Side-chain changes in a minibinder for a Rhodococcus chorismate mutase domain

The starting design is an 82-residue minibinder, modelled with its second and third helices against a chorismate mutase domain-containing protein from Rhodococcus.

Target sequence: MNPLASLESNNRSITIEFGELHHEIDNIDAEILAAIVRRTELARRVAAAERVCGSTGTRYKRDLAVIHRFGALGKQGHLLGGLLIRLAHSTSTAEPAPQIRPEEGFS

Starting design: SIKMALKKVLRQMKDFIDKYKDEGIKAVKNLADNYDFAVKNGVDKYDDEVLEFVVEILNKGLEDAQEKVAAWEKRKAAGEIQ

Folding the sequences together gives this model.
């Protein structure tokens, strides 16, 4: 067994792991974004259904529970939970389409 | 301050719940569940930035319950429910 080859292999392995960690973080960030998009869509569908069926009273406790649950990540986790709720609650679609006729803006 | 706003909304929720608790109104039961969750989980200990979200949620929940109870009172006064 060659211990010097093992040390040289460790340096290459650390460099490869560094690059692989960055790639994995990028992939996880994409998964997080996709999950947030889906969460936002589902929360808005529930809110719309509650307006039709008149069952909005349980949402507020559920929102507090989200903030509480995300507190597992500390204060920043609480803030993240609050932002997720605000994201779902805000008018979600892009602003009403701006007037799209360029001829109104040209002269 | 946000801590004063929290104390105010919690007091308003408690007073409203106590006023209507025996009427069997679903909106009041849900508000009570919300109040109990907030108190049980010690939201008063949250940082001020977090409390801005909490106070917003609690105020919206209280306003929603008030609207539903106002509608309930109108229907009761009109003899549409008992």
């Amino acid at each position: 067994m060659n211990p010097l080859a093992s040390l040289e292999s460790n340096n290459r392995s650390i460099t490869i792991e560094f690059g692989e960690l960055h790639h994995e973080i990028d992939n996880i960030d994409a998964e997080i974004l996709a999950a947030i998009v889906r969460r936002t869509e589902l929360a808005r569908r529930v809110a719309a259904a509650e307006r039709v069926c008149g069952s909005t009273g349980t949402r507020y406790k559920r929102d507090l529970a989200v903030i509480h649950r995300f507190g597992a990540l500390g204060k920043q986790g609480h803030l993240l939970g609050g932002l997720l709720i605000r994201l779902a609650h805000s008018t979600s679609t892009a602003e009403p389409a701006p007037q799209i006729r360029p001829e109104e803006g040209f002269s | 301050s946000i801590k004063m706003a929290l104390k105010k909304v919690l007091r308003q929720m408690k007073d409203f719940i106590d006023k209507y608790k025996d009427e069997g109104i679903k909106a009041v039961k849900n508000l009570a569940d919300n109040y109990d969750f907030a108190v049980k989980n010690g939201v008063d200990k949250y940082d001020d930035e977090v409390l801005e979200f909490v106070v917003e949620i609690l105020n919206k929940g209280l306003e929603d319950a008030q609207e539903k109870v106002a509608a309930w009172e109108k229907r009761k006064a009109a003899g549409e429910i008992q």

From binder helix 2, N30 rests on target G57, N34 on target Y60 and K61, and F37 on target K61, L64, A65 and H68, while N41 hydrogen-bonds to that histidine. In the following loop, Y46 touches target H78 and D47 pairs with target K75. Binder helix 3 lays V50, F53, V54 and I57 along the target's helices and forms salt bridges from E49 to target K75 and from E56 to target R86.

All structures here are computed, and the effect of each change is inferred from a prediction of the interface rather than measured. Every change is in the binder. Each mutant is built on and compared with the template, the best design so far, which it replaces only if it is predicted to do better.

1. What happens with N34→R in helix 2 and K60→R and G61→E in helix 3? The modelled interface deteriorates sharply. R34 hydrogen-bonds to target S55 and Y60, R60 trades target Y60 for H89, and E61 settles against the tyrosine. However, binder N30, F37 and N41 lose their respective contacts with target G57, A65 and H68. The new bonds may come at the cost of how helix 2 sits.

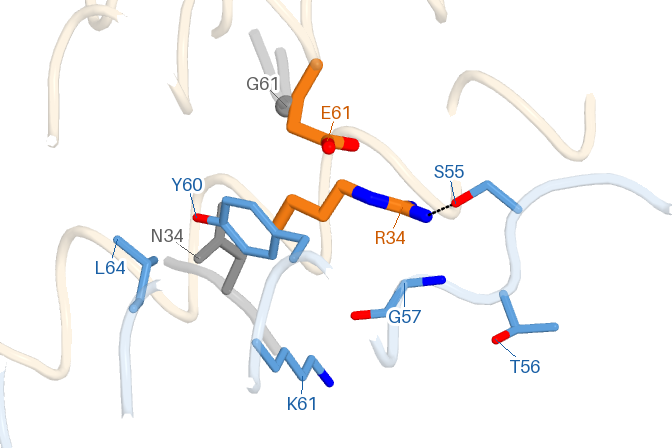
N34→R and G61→E near target S55, Y60 and K61, with old side chains in gray, new ones in orange and target residues in blue. In every panel, a dashed line is a polar contact in that particular model; the text counts only contacts that most of the models share.

2. How does helix 3 take V54→M and E56→F? The pair is predicted to be very damaging, and the mutant cannot be placed reliably. In the template, V54 touches target L64 and E56 pairs with target R86. Methionine needs more room and phenylalanine cannot form the salt bridge, but either could be responsible.

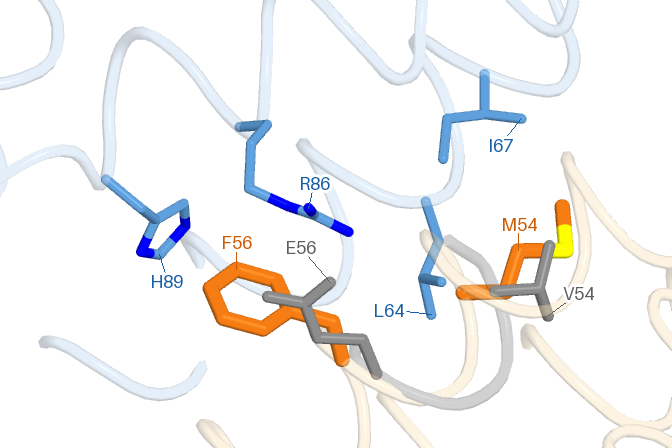
V54→M and E56→F with target L64, I67, R86 and H89.

3. What follows from E49→K, I57→M and K68→R, all in helix 3? Binding is predicted to weaken greatly, with no dependable binding geometry. K49 puts a positive charge where glutamate paired with target K75. Methionine replaces a branched side chain fitted among target Y60, D63, L64 and I85, which may matter more than altering K68, a residue that only grazes target T56.

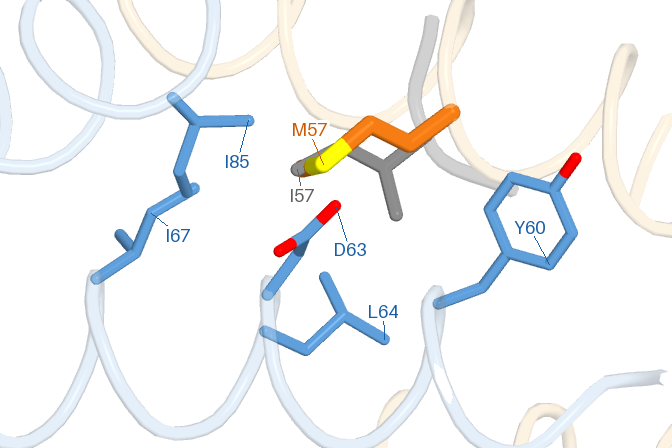
I57→M among target Y60, D63, L64 and I85.

4. What is the effect of F37→I in helix 2 with E49→R in helix 3? The modelled interface deteriorates severely, and the binder's position becomes uncertain. Isoleucine probably cannot cover the stretch from target K61 to H68 as the broad ring does. Arginine also reverses the charge beside target K75, so the two effects cannot be separated.

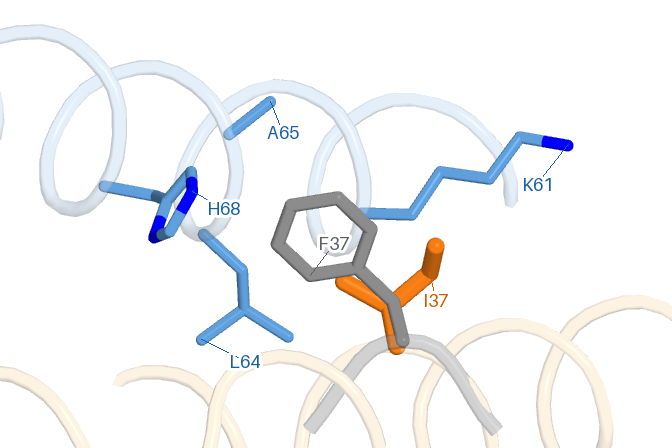
F37→I beside target K61, L64, A65 and H68.

5. How do E49→D, I57→V and L58→F fare in helix 3? Together they are predicted to be highly damaging, leaving no trustworthy placement. Aspartate shortens the reach toward target K75, valine offers less surface to target Y60 and L64, and phenylalanine adds bulk where leucine only brushed target L64. Even chemically modest changes may add up to a poor fit.

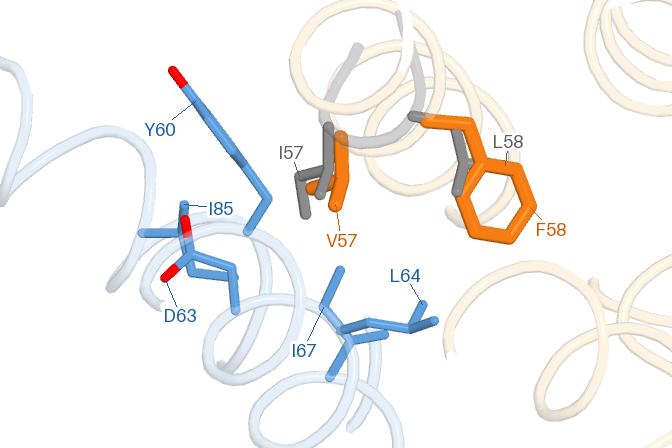
I57→V and L58→F near target Y60, L64 and I85.

6. What do F53→L, K60→E and G61→A do to helix 3? They are predicted to weaken binding. L53 keeps target G82 and R86 but exchanges L83 for I67 and I85, and both E60 and A61 lie against target Y60. Binder N34 gains a hydrogen bond to the backbone of target K61, while I57 leaves target D63. This mixed exchange points to no clear cause.

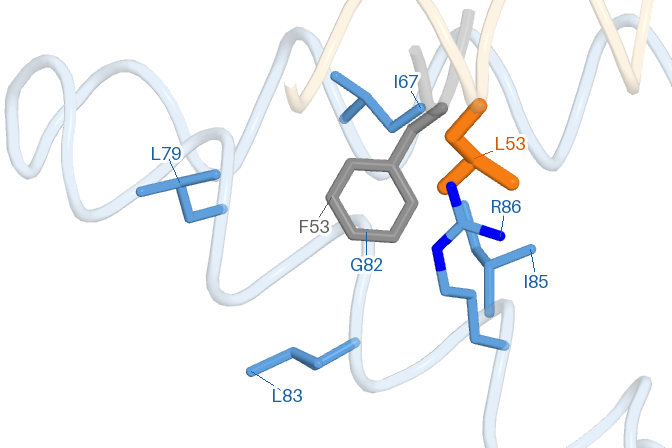
F53→L with target I67, G82, L83, I85 and R86.

7. What comes of N34→M in helix 2 with V50→L and F53→S in helix 3? The modelled interface deteriorates markedly. M34 additionally reaches target L64, and L50 swaps target L79 for I67. S53 gives up the ring's packing for a hydrogen bond to target R86. With the salt bridges from binder E49 and E56 also gone, helix 3 may have too little to hold it.

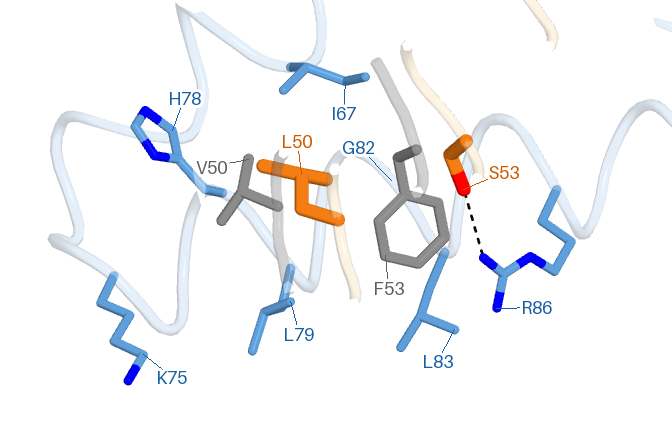
V50→L and F53→S near target I67, H78, L79 and R86.

8. How does the binder respond to F37→D in helix 2 and I57→L and K60→I in helix 3? Predicted binding weakens drastically, and no clear docking arrangement emerges. Aspartate puts a charge where a ring covered target L64 and A65, a plausible source of trouble. The other changes reshape side chains that both touched target Y60.

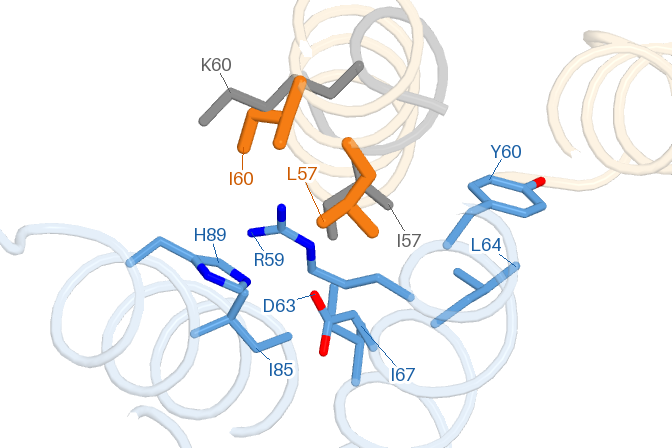
I57→L and K60→I around target Y60, D63 and L64.

9. What results from F53→W and K60→Y in helix 3? These changes are predicted to be severely damaging, and the model cannot settle where the binder sits. Tryptophan enlarges the ring facing target G82, L83 and R86, while tyrosine replaces a flexible lysine beside target Y60. Crowding is possible at either site.

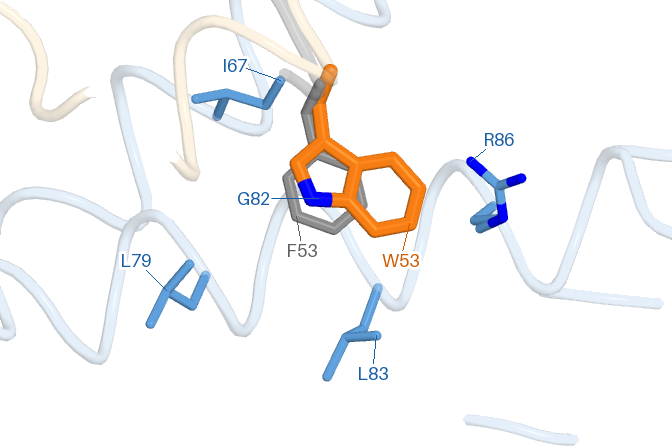
F53→W facing target G82, L83 and R86.

10. What about Y46→L in the loop with K60→E in helix 3? The modelled interface deteriorates. L46 still touches target H78, and E60 keeps target Y60 while adding a salt bridge to target R59. The contacts do not explain the decline, though they show that an extra salt bridge is no guarantee of a better prediction.

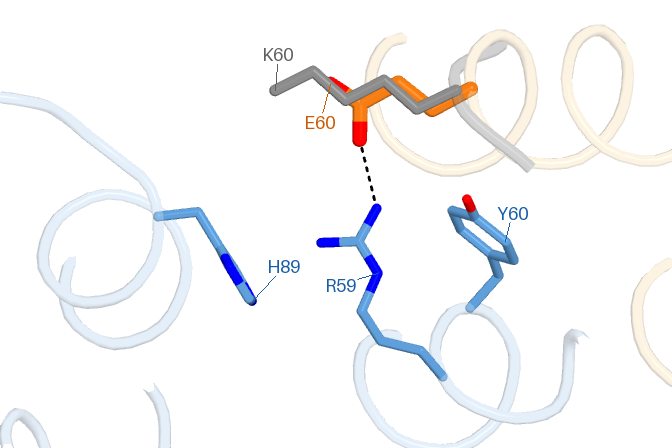
K60→E with target R59, Y60 and H89.

11. What happens when the loop carries Y46→R and D47→A? Binding is predicted to weaken substantially, and the mutant's placement is unreliable. Alanine removes a salt bridge to target K75, and arginine replaces the ring on target H78. The loop's shift toward positive charge may suit the neighborhood of that lysine poorly.

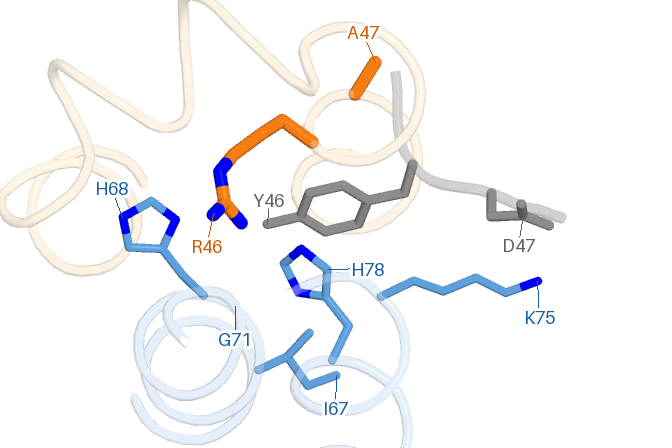
Y46→R and D47→A, laid onto the template's pose, near target H68, K75 and H78.

12. How do N34→W in helix 2 and K60→M in helix 3 turn out? The combination is predicted to do heavy damage, yielding no convincing complex. Both original residues touch target Y60, and N34 also meets target K61. Tryptophan may be too large there, in keeping with the arginine and methionine mutants at binder position 34, although each carried other changes.

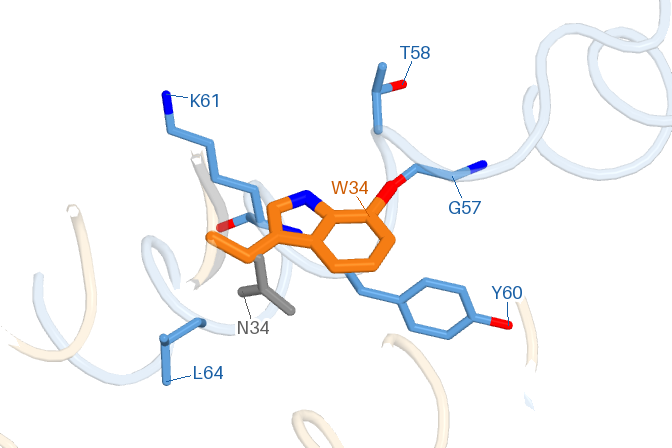
N34→W beside target Y60, K61 and L64.

13. What do A38→S in helix 2 and F53→W in helix 3 bring? The modelled interface deteriorates steeply. S38 only skims target L64, as alanine did, while W53 keeps the old ring's partners and adds target L79. Binder Y46 gains a hydrogen bond to target H68, and E49 loses its salt bridge to target K75. Both W53 mutants fare badly, suggesting that extra bulk is unhelpful here.

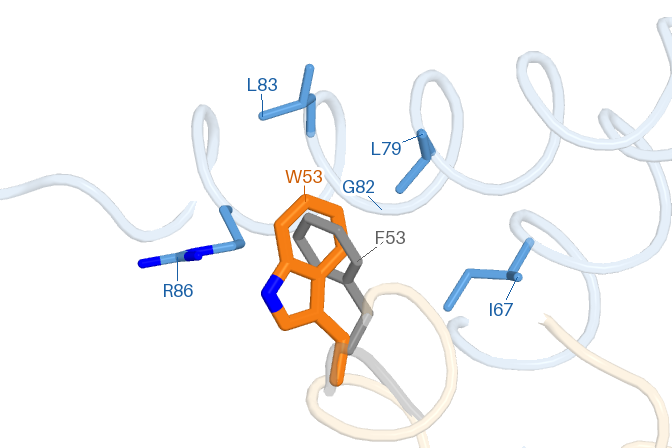
F53→W against target L79, G82, L83 and R86.

14. What is the outcome of K26→E in helix 2 with V50→T in helix 3? The modelled interface improves, and this mutant becomes the template. E26 just reaches target T56, where lysine had no stable contact. T50 keeps target H78 but releases L79, and binder D47 and E49 both lose their salt bridges to target K75. The contacts do not account for the gain. Perhaps added negative charge suits this lysine- and arginine-bearing surface, or threonine suits the neighboring histidine.

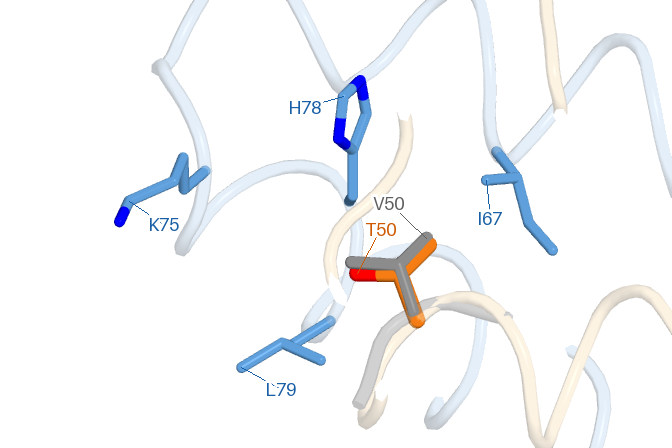
V50→T near target K75, H78 and L79.

15. Where do A38→G in helix 2 and K68→A in helix 3 lead? They are predicted to weaken binding considerably. Position 38 loses its faint contact with target L64, and position 68 its light touch on target S55 and G57. Binder N34 gains hydrogen bonds to the target backbone, but V54 comes off target L64. Glycine may loosen helix 2 and disturb the packing around that leucine.

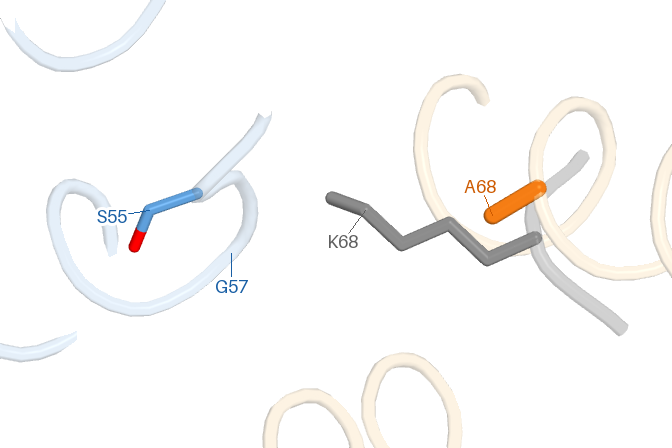
K68→A with target S55 and G57.

16. What follows from N34→A in helix 2 with F53→D and K60→R in helix 3? The set is predicted to be advantageous, and the template now carries it along with E26 and T50. Small, helix-favoring A34 touches target K61 as well as Y60, while R60 only brushes the tyrosine. D53 gives up ring packing and takes over the salt bridge to target R86 from binder E56. Binder D47 again pairs with target K75, and N30 meets target T58. Aspartate may complement the arginine better than leucine, serine or either ring, but no change is tested alone.

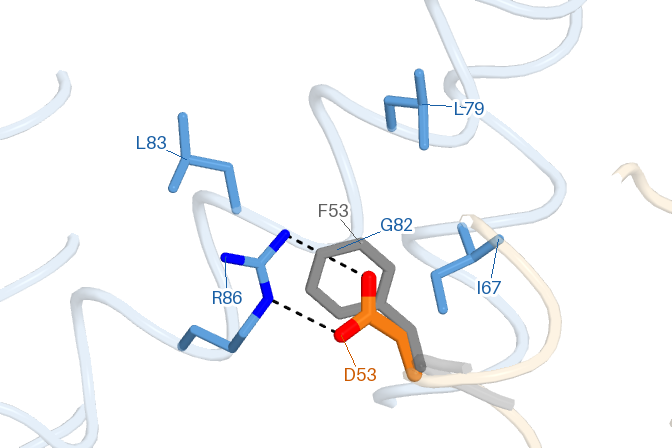
F53→D with target G82, L83 and R86.

17. How does the design fare with M4→R in helix 1, A34→N in helix 2 and R60→E in helix 3? The modelled interface deteriorates. Position 4 stays clear of the target, N34 touches target Y60 but not K61, and E60 pairs with target R59 while resting on the tyrosine. Binder E26 and N30 lose contact with target T56. Alanine may let helix 2 sit closer, though every E60 mutant has also fallen short.

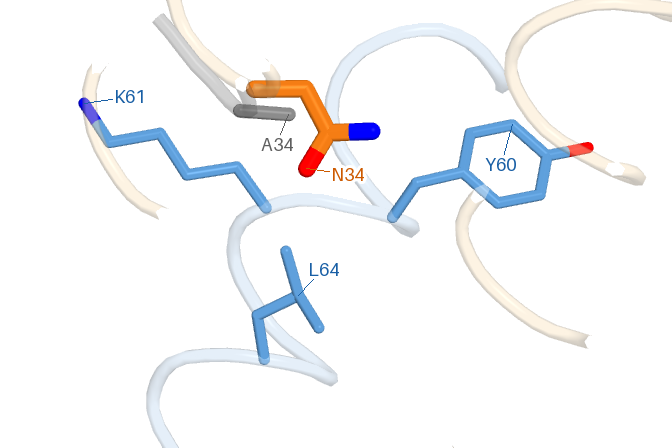
A34→N beside target Y60, K61 and L64.

18. What do A27→L and N30→H do in helix 2? Binding is predicted to weaken. L27 packs against target G57, where alanine only grazed target T56. H30 keeps a hydrogen bond to the backbone of target T56 but lacks asparagine's bond to its side chain. Binder E26 also leaves that threonine, and L58 leaves target L64, so the larger residues may be nudging the binder away.

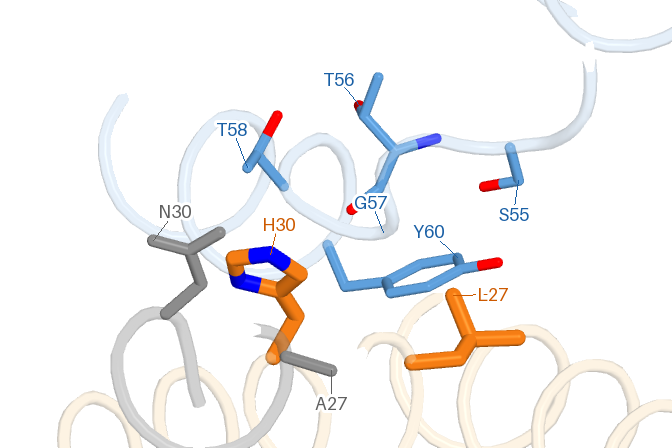
N30→H and A27→L along target T56, G57 and T58.

19. What comes of E26→D in helix 2 with E49→K and L58→Y in helix 3? The changes are predicted to be damaging. Each keeps its predecessor's contact: D26 with target T56, K49 faintly with target L79, and Y58 with target L64. Binder N30, however, shifts from the backbone of target T56 and from T58 toward target Y60 and K61, and A34 loses that lysine. This rearrangement may be costly, as may the charge reversal at position 49.

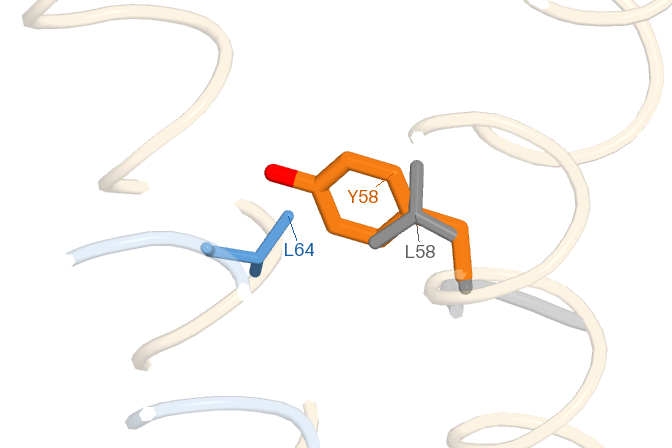
L58→Y beside target L64.

The best design overall is mutant 16, which differs from the start by K26→E, N34→A, V50→T, F53→D and K60→R. Its interface is confidently predicted and far better than the starting one, although real binding is untested.

Final design: SIKMALKKVLRQMKDFIDKYKDEGIEAVKNLADAYDFAVKNGVDKYDDETLEDVVEILNRGLEDAQEKVAAWEKRKAAGEIQ

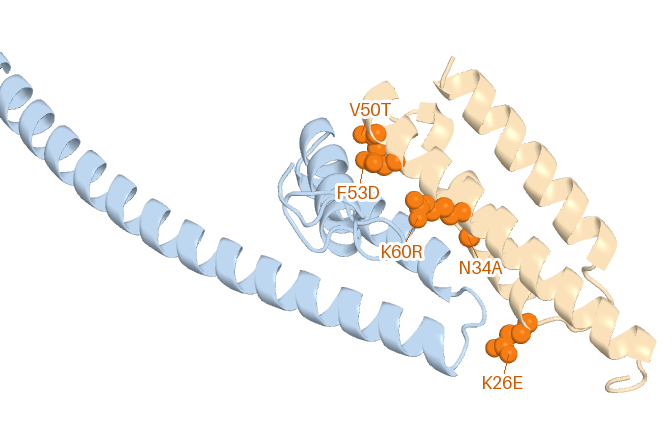
The final complex, with the target in pale blue, the binder in pale orange and side chains that differ from the start as orange spheres.

Since changes always came in groups, preferences at single positions remain inferences. At the center, the predictions favor hydrophobic cover for target Y60 and L64, supplied between them by an aromatic ring at binder 37 and branched side chains at 54, 57 and 58. Small residues at 34 and 38, alanine in both cases, appear to leave room for this packing.

Around that center, they favor compact polar groups and well-placed acids. Binder N30 hydrogen-bonds to target T56, with E26 alongside and K68 bonding to the backbone of target S55. Binder N41 bonds to target H68, Y46 and T50 meet target H78, and D64 rests on target Y60. The salt bridges run from binder D47 to target K75 and from D53 to target R86.

The predictions disfavor mutants with bulky residues at binder 34, aromatic rings at 58, tryptophan at 53, glycine at 38, positive charge at 46 or 49, or any of the replacements tried for F37 and I57. Glutamate at 60 is also best avoided, even where it pairs with target R59. On this surface, added contacts count for little in the predictions when they come with disruption of the existing fit.